Q: What are the target and the starting antibody?

A: The target is a TrpR-like protein, YerC/YecD, from Ruminococcus: MKKERQNADQEALFEAILTLRSPEECYAFFKDLCTYQELNAMAQRLQVAKMLHSGHVFHEIVEETGASTATISRVNRAIKDGCDGYQIIFDRTESPEPPKE

The starting binder is an Fv: VH: EVQLQESGPSLVKPSQTLSLTCSVTGDSISRYAWSWIRKFPGNKLEYMGYINKGGVTYYHPSLKSRISITRDTSKNQHYLQLSSVTTEDTATYYCANDQGYYWGEGTLVTVSA VL: DIVLTQSPATLSVTPGDSVSLSCRASQSVSVTLHWYQQKSHESPRLLIKYISERVSGIPSRFSGSGSGTDFTLSINSVETEDFGMYFCQQRRKHSYTFGGGTKLEIK

Q: Where do they meet?

A: The site spans target residues 53–55, the helix and loop segments from I79 to R92, and the tail up to K100. Binder residues carry H: or L: for heavy or light chain and are numbered sequentially along each; target residues have no prefix. All structures and binding effects here are computed, not measured.

Q: H:Y101 in CDR-H3 rests against E97 and P98, and L:R92 in CDR-L3 forms a salt bridge with D84. What do H:Y101V and L:R92K do?

A: Predicted binding is much weaker, with no reliable pose. Lysine keeps the charge, so losing the ring against P98 is a plausible cause, though neither mutation is isolated.

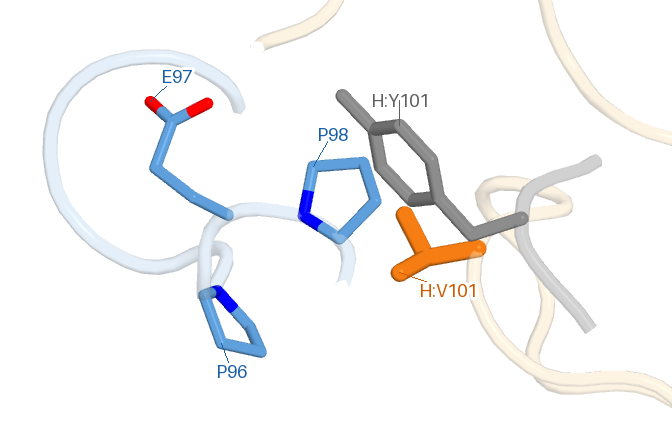
H:Y101V beside P96, E97 and P98, with the old side chain gray, the new one orange and target residues blue. The close-ups each come from a single predicted structure, whose polar contacts are dashed; the text goes by what most predictions agree on, which may be fewer bonds.

Q: Consider H:Y32R, H:Y58E, H:Y102K and L:E53Q. H:Y32 has no lasting contact, H:Y58 grazes K80, H:Y102 lies against P98, and L:E53 pairs with R92.

A: This candidate ranks about level with the start, which remains the current lead. H:R32 hydrogen-bonds to the T93 backbone and touches E94 and P96, while the other mutated positions make little or no contact. H:A33 gains a backbone bond to E94, but H:K53 loses its salt bridge there. Gains and losses may cancel.

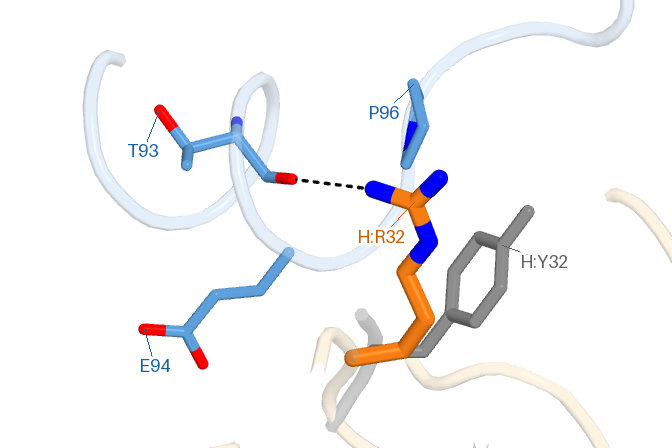
H:Y32R near T93, E94 and P96, with the old binder laid onto the new pose.

Q: What about H:Y101F, beside E97 and P98, with L:S56Q, where the CDR-L2 serine makes a backbone hydrogen bond to E97?

A: Predicted affinity is essentially unchanged. Both positions keep their contacts, suggesting that the tyrosine hydroxyl is dispensable and that the backbone bond tolerates another side chain.

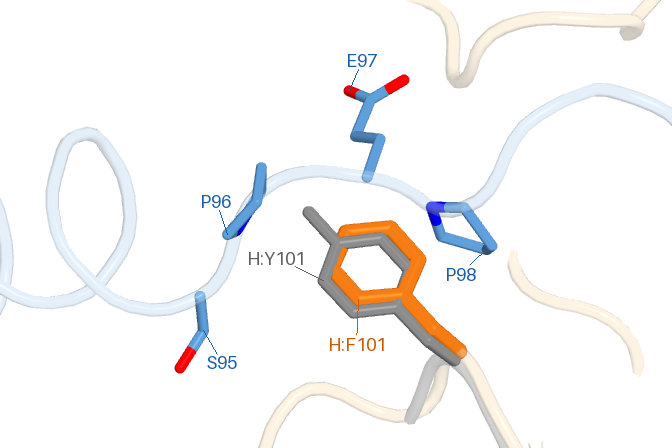
H:Y101F with target residues S95 to P98.

Q: H:K53 touches H53 and pairs with E94, H:D98 sits near the like-charged D91, L:Y50 contacts I88 and hydrogen-bonds to D91, and L:R92 pairs with D84. How do H:K53Q, H:D98T, L:Y50H and L:R92H fare?

A: They are expected to reduce affinity sharply, and no dependable pose emerges. The smaller histidine may not cover I88 and D91 as L:Y50 does, but the mutations cannot be separated.

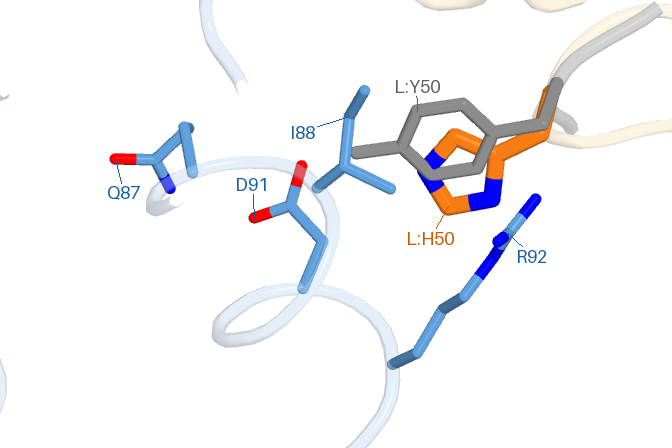
L:Y50H among Q87, I88, D91 and R92.

Q: And H:Y101W with L:Y50T, replacing the tyrosines that face E97 and P98, and I88 and D91, respectively?

A: The candidate is a poorer predicted binder, with an uncertain placement. Tryptophan preserves an aromatic face whereas threonine removes one, making L:Y50T the likelier cause.

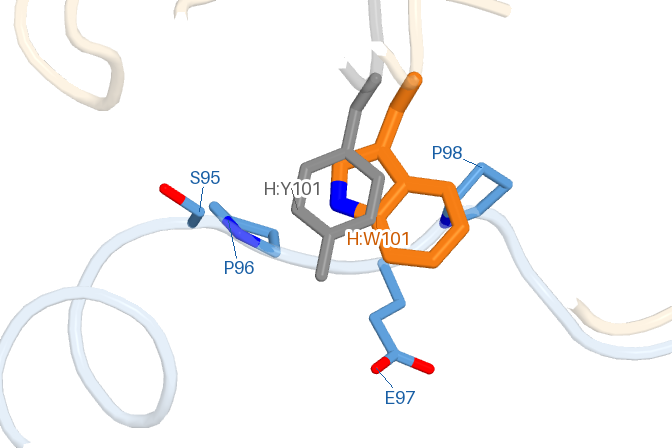
H:Y101W alongside S95 to P98.

Q: Take H:Q99N, L:T32H, L:K49R and L:H94V. H:Q99 touches D91 and bonds to S95, L:T32 meets D84, framework L:K49 pairs with E97, and L:H94 touches K80 and bonds to the I79 backbone.

A: Together they are predicted to destabilize the complex greatly. The pose is too uncertain to read, although shortening H:Q99 and removing the polar ring of L:H94 could each cost a hydrogen bond.

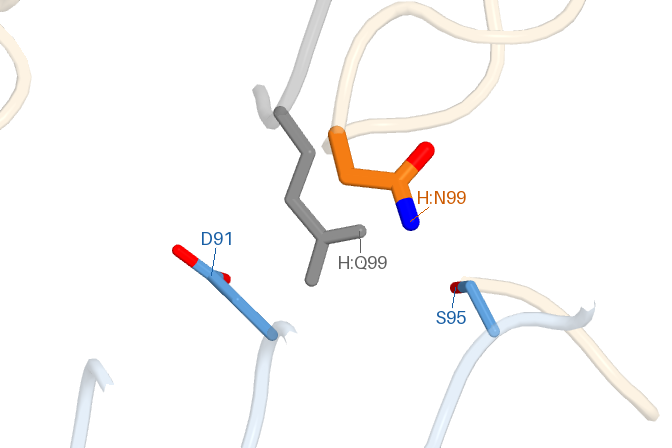
H:Q99N with D91 and S95.

Q: How about H:G54N, H:Y101I, L:K49H and L:S56D? H:G54 skims residues 53–55, H:Y101 covers E97 and P98, and L:K49 and L:S56 both engage E97.

A: This set ranks far lower and yields no trustworthy pose. Besides removing the ring, it largely neutralizes one partner of E97 and makes another acidic, which could repel the glutamate.

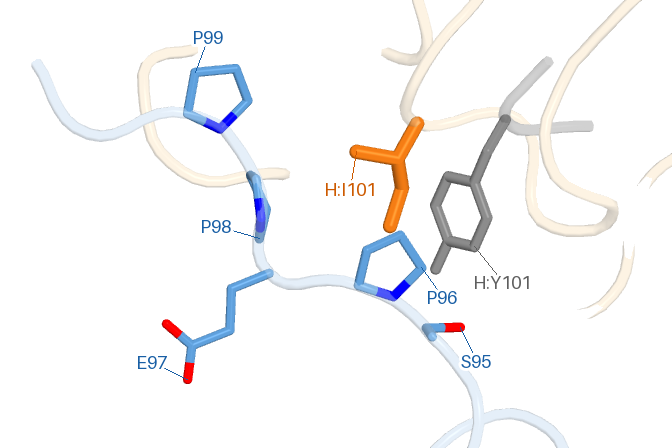
H:Y101I beside S95 to P99.

Q: H:K53 in CDR-H2 touches H53 and pairs with E94, while H:D98 in CDR-H3 lies near D91. What follows from H:K53I and H:D98R?

A: The pair is expected to enhance affinity, and both mutations enter the current lead. H:I53 keeps the H53 contact without the E94 salt bridge, and H:R98 forms a salt bridge with D91. Turning repulsion into attraction probably helps, though its share is not isolated.

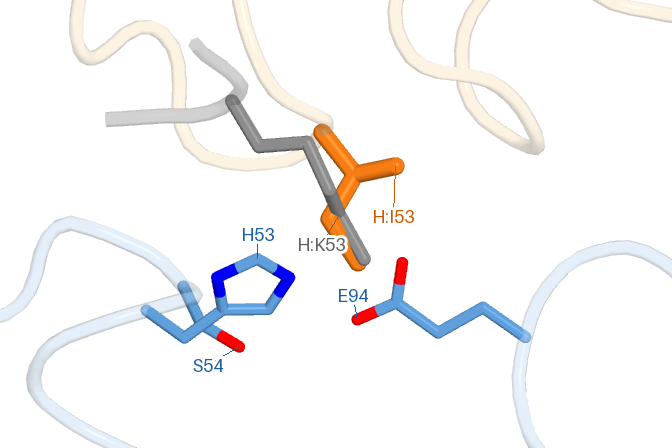
H:K53I with H53, S54 and E94.

Q: What happens with H:Y32V, at a CDR-H1 position lacking stable contact, and H:Y101K, replacing the ring against E97 and P98?

A: Against the new lead, predicted binding is much weaker. H:V32 touches P96 and H:K101 pairs with E97, but L:K49 loses its own bridge to E97, H:Q99 releases S95, and H:Y102 shifts from P98 to P96. A new salt bridge seems a poor exchange for the ring.

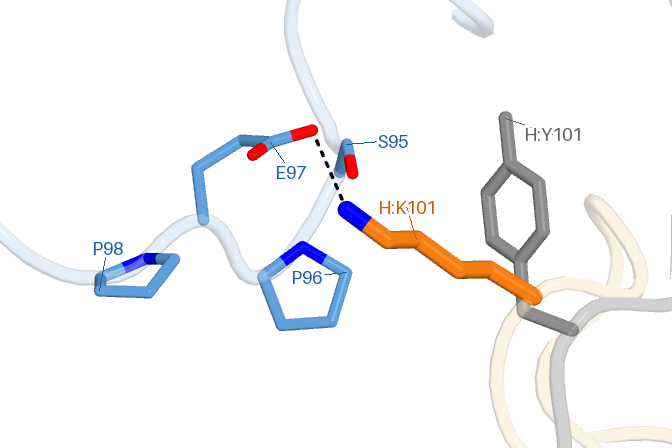
H:Y101K near S95 to P98.

Q: Suppose H:Y101W, at that same E97 and P98 contact, comes with L:R54H, where the arginine only brushes E97?

A: The ranking hardly moves, and the current lead stays. H:W101 spreads along S95 to P98, L:H54 remains marginal, and H:R31 gains a backbone bond to S95 as H:Q99 loses its bond there. Tryptophan appears tolerated, strengthening the earlier suspicion of L:Y50T.

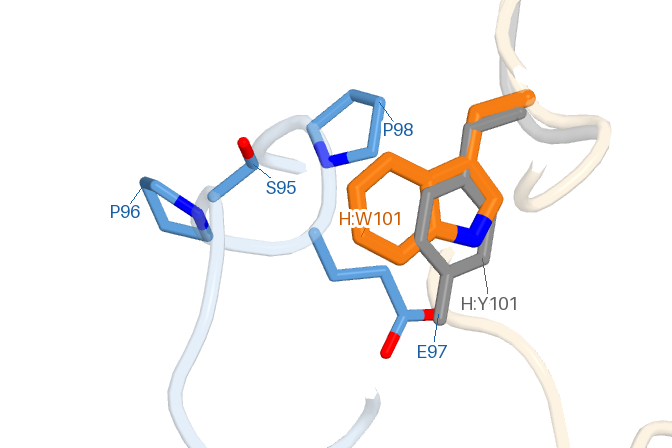
H:Y101W and the S95 to P98 stretch.

Q: And H:Y101E with L:R92L? The tyrosine faces E97 and P98, and the arginine now bonds to the G82 backbone as well as pairing with D84.

A: This is a far poorer predicted binder, without a credible pose. Glutamate would put negative charge beside E97, and leucine cannot hydrogen-bond to D84 with its side chain; either could matter.

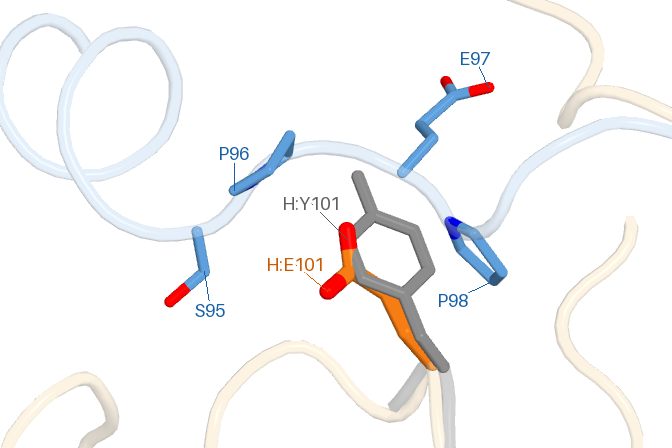
H:Y101E near S95 to P98, with the variant laid onto the earlier design's pose.

Q: What of H:Y101Q, again facing E97 and P98, with L:E53D, shortening the acid that pairs with R92?

A: A large drop in affinity is predicted. L:D53 retains the salt bridge, but H:Q101 makes no persistent contact, H:Y102 leaves P98, and H:Q99 loses its bonds to D91 and S95. That points toward the missing ring, which may position the tail for its neighbours.

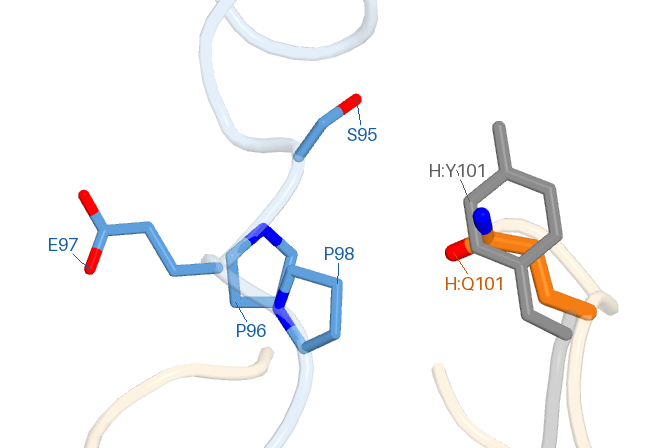
H:Y101Q with S95 to P98.

Q: H:Y32 has no regular partner, while L:Y50 in CDR-L2 engages I88 and D91. How do H:Y32R and L:Y50L compare with the current lead?

A: They rank much lower, leaving the pose unresolved. H:Y32R appeared earlier in a neutral candidate, so L:Y50L is the stronger suspect. Leucine is hydrophobic but offers neither a flat ring nor a hydroxyl for D91.

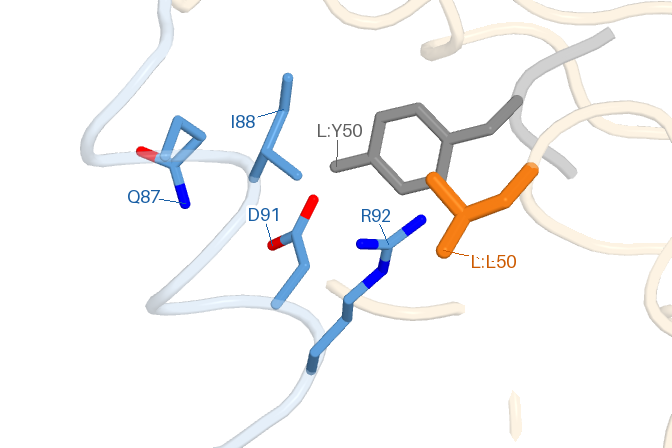
L:Y50L beside Q87, I88, D91 and R92.

Q: Consider H:R98K and L:H94T. The arginine pairs with D91, and the histidine touches K80 and bonds to the I79 backbone.

A: These are predicted to destabilize the complex. H:K98 keeps the bridge and adds a bond to Q87, but L:T94 only skims I79, K80 and Q87. H:Q99 also loses its S95 bond, and L:Y50 its packing against D91. Threonine may be too short, though the lysine could contribute.

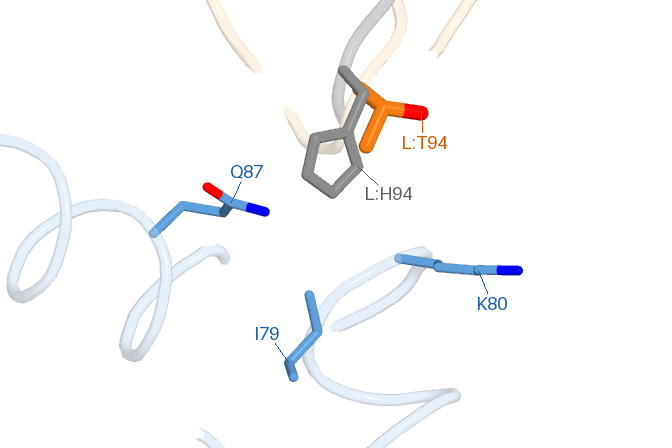
L:H94T with I79, K80 and Q87.

Q: In CDR-H1, H:R31 grazes S95 and H:Y32 has no lasting contact. What do H:R31T and H:Y32L change?

A: Predicted binding is about the same, so neither is carried forward. H:T31 makes no stable contact, while H:L32 settles against S95. These positions seem peripheral.

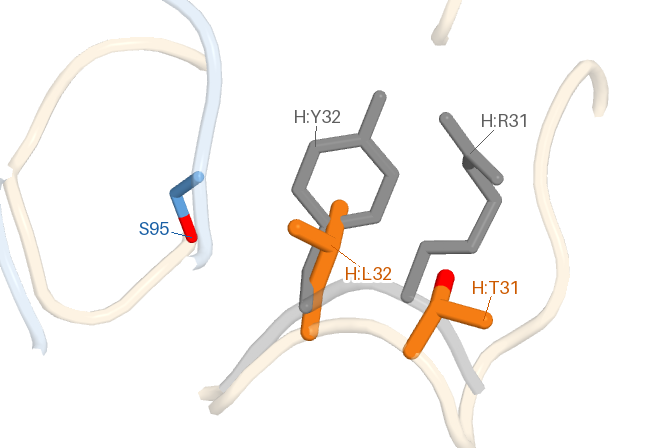
H:Y32L and H:R31T near S95.

Q: What about L:S30F, L:V55A, L:R92H and L:K93Q? L:S30 lacks a stable partner, L:V55 brushes E97, L:R92 engages G82 and D84, and L:K93 pairs with D81 and makes a backbone bond to D84.

A: The candidate is a better predicted binder and becomes the current lead, with all four retained. L:F30 lies against C83, L:A55 stays marginal, and L:H92 hydrogen-bonds to D84. L:Q93 keeps its D84 bond and bonds to the D81 and G82 backbones. Elsewhere, H:R98 reaches Q87, though L:E53 approaches the like-charged E97. Added packing and hydrogen bonds may outweigh the lost salt bridges, but no single mutation can be credited.

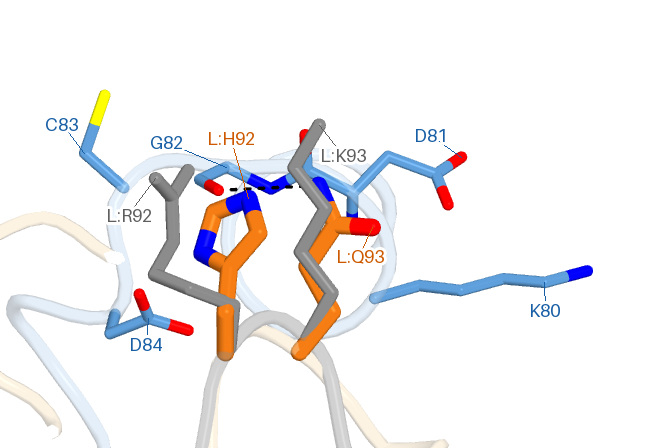
L:K93Q and L:R92H along K80 to D84.

Q: H:G54 skims residues 53–55. L:S56 now touches E97 and K100, keeps its backbone bond to E97, and bonds to the P98 and K100 backbones. How do H:G54A and L:S56I fare?

A: Predicted binding is stronger, and both join the current lead. H:A54 still makes only glancing contact. L:I56 retains the E97 bond and lies against E97 and K100, but the other backbone bonds disappear, as do CDR-H1 contacts with S95. Nonpolar packing may help, yet the contacts do not clearly explain the gain.

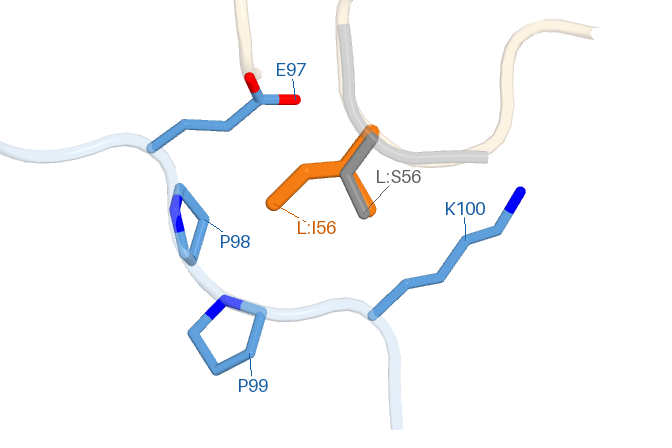
L:S56I beside E97, P98, P99 and K100.

Q: Which design is best overall?

A: That last candidate, which ranks far higher than the start, with a moderately confident predicted interface. It carries H:K53I, H:G54A, H:D98R, L:S30F, L:V55A, L:S56I, L:R92H and L:K93Q.

Its sequences are: VH: EVQLQESGPSLVKPSQTLSLTCSVTGDSISRYAWSWIRKFPGNKLEYMGYINIAGVTYYHPSLKSRISITRDTSKNQHYLQLSSVTTEDTATYYCANRQGYYWGEGTLVTVSA VL: DIVLTQSPATLSVTPGDSVSLSCRASQSVFVTLHWYQQKSHESPRLLIKYISERAIGIPSRFSGSGSGTDFTLSINSVETEDFGMYFCQQRHQHSYTFGGGTKLEIK

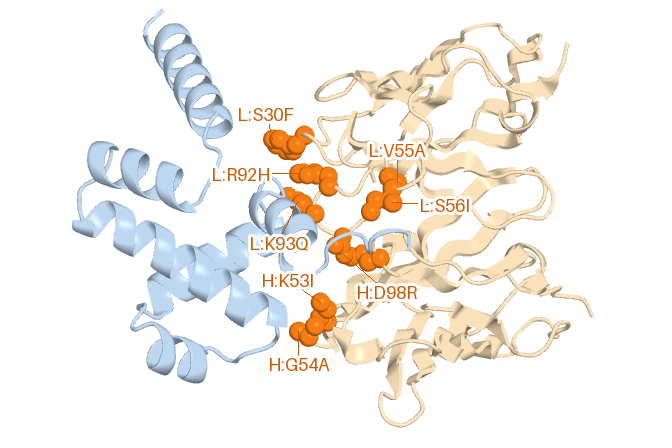
The final complex, with the target pale blue, the binder pale orange, and side chains differing from the start as orange spheres.

Q: What does this target want from a binder?

A: The predictions favor an aromatic residue at H:101 against E97 and P98, and tyrosine at L:50 against I88 and D91. Around D91 they favor positive charge at H:98, as arginine supplies, with H:Q99 alongside. The best design also keeps L:K49 paired with E97 and L:E53 with R92.

Along K80 to D84, hydrogen bonding appears sufficient without salt bridges: histidine at L:92 and glutamine at L:93, with L:H94 retained beside K80. Nonpolar side chains at L:30, L:56 and H:53 accompany predicted gains, while H:31 and H:32 look flexible.

The predictions argue against nonaromatic residues at H:101, replacing L:Y50, shrinking L:H94, and placing acids beside D91 or E97. Because every candidate combines mutations, these preferences remain inferences, best supported where they recur, at H:101 and L:50.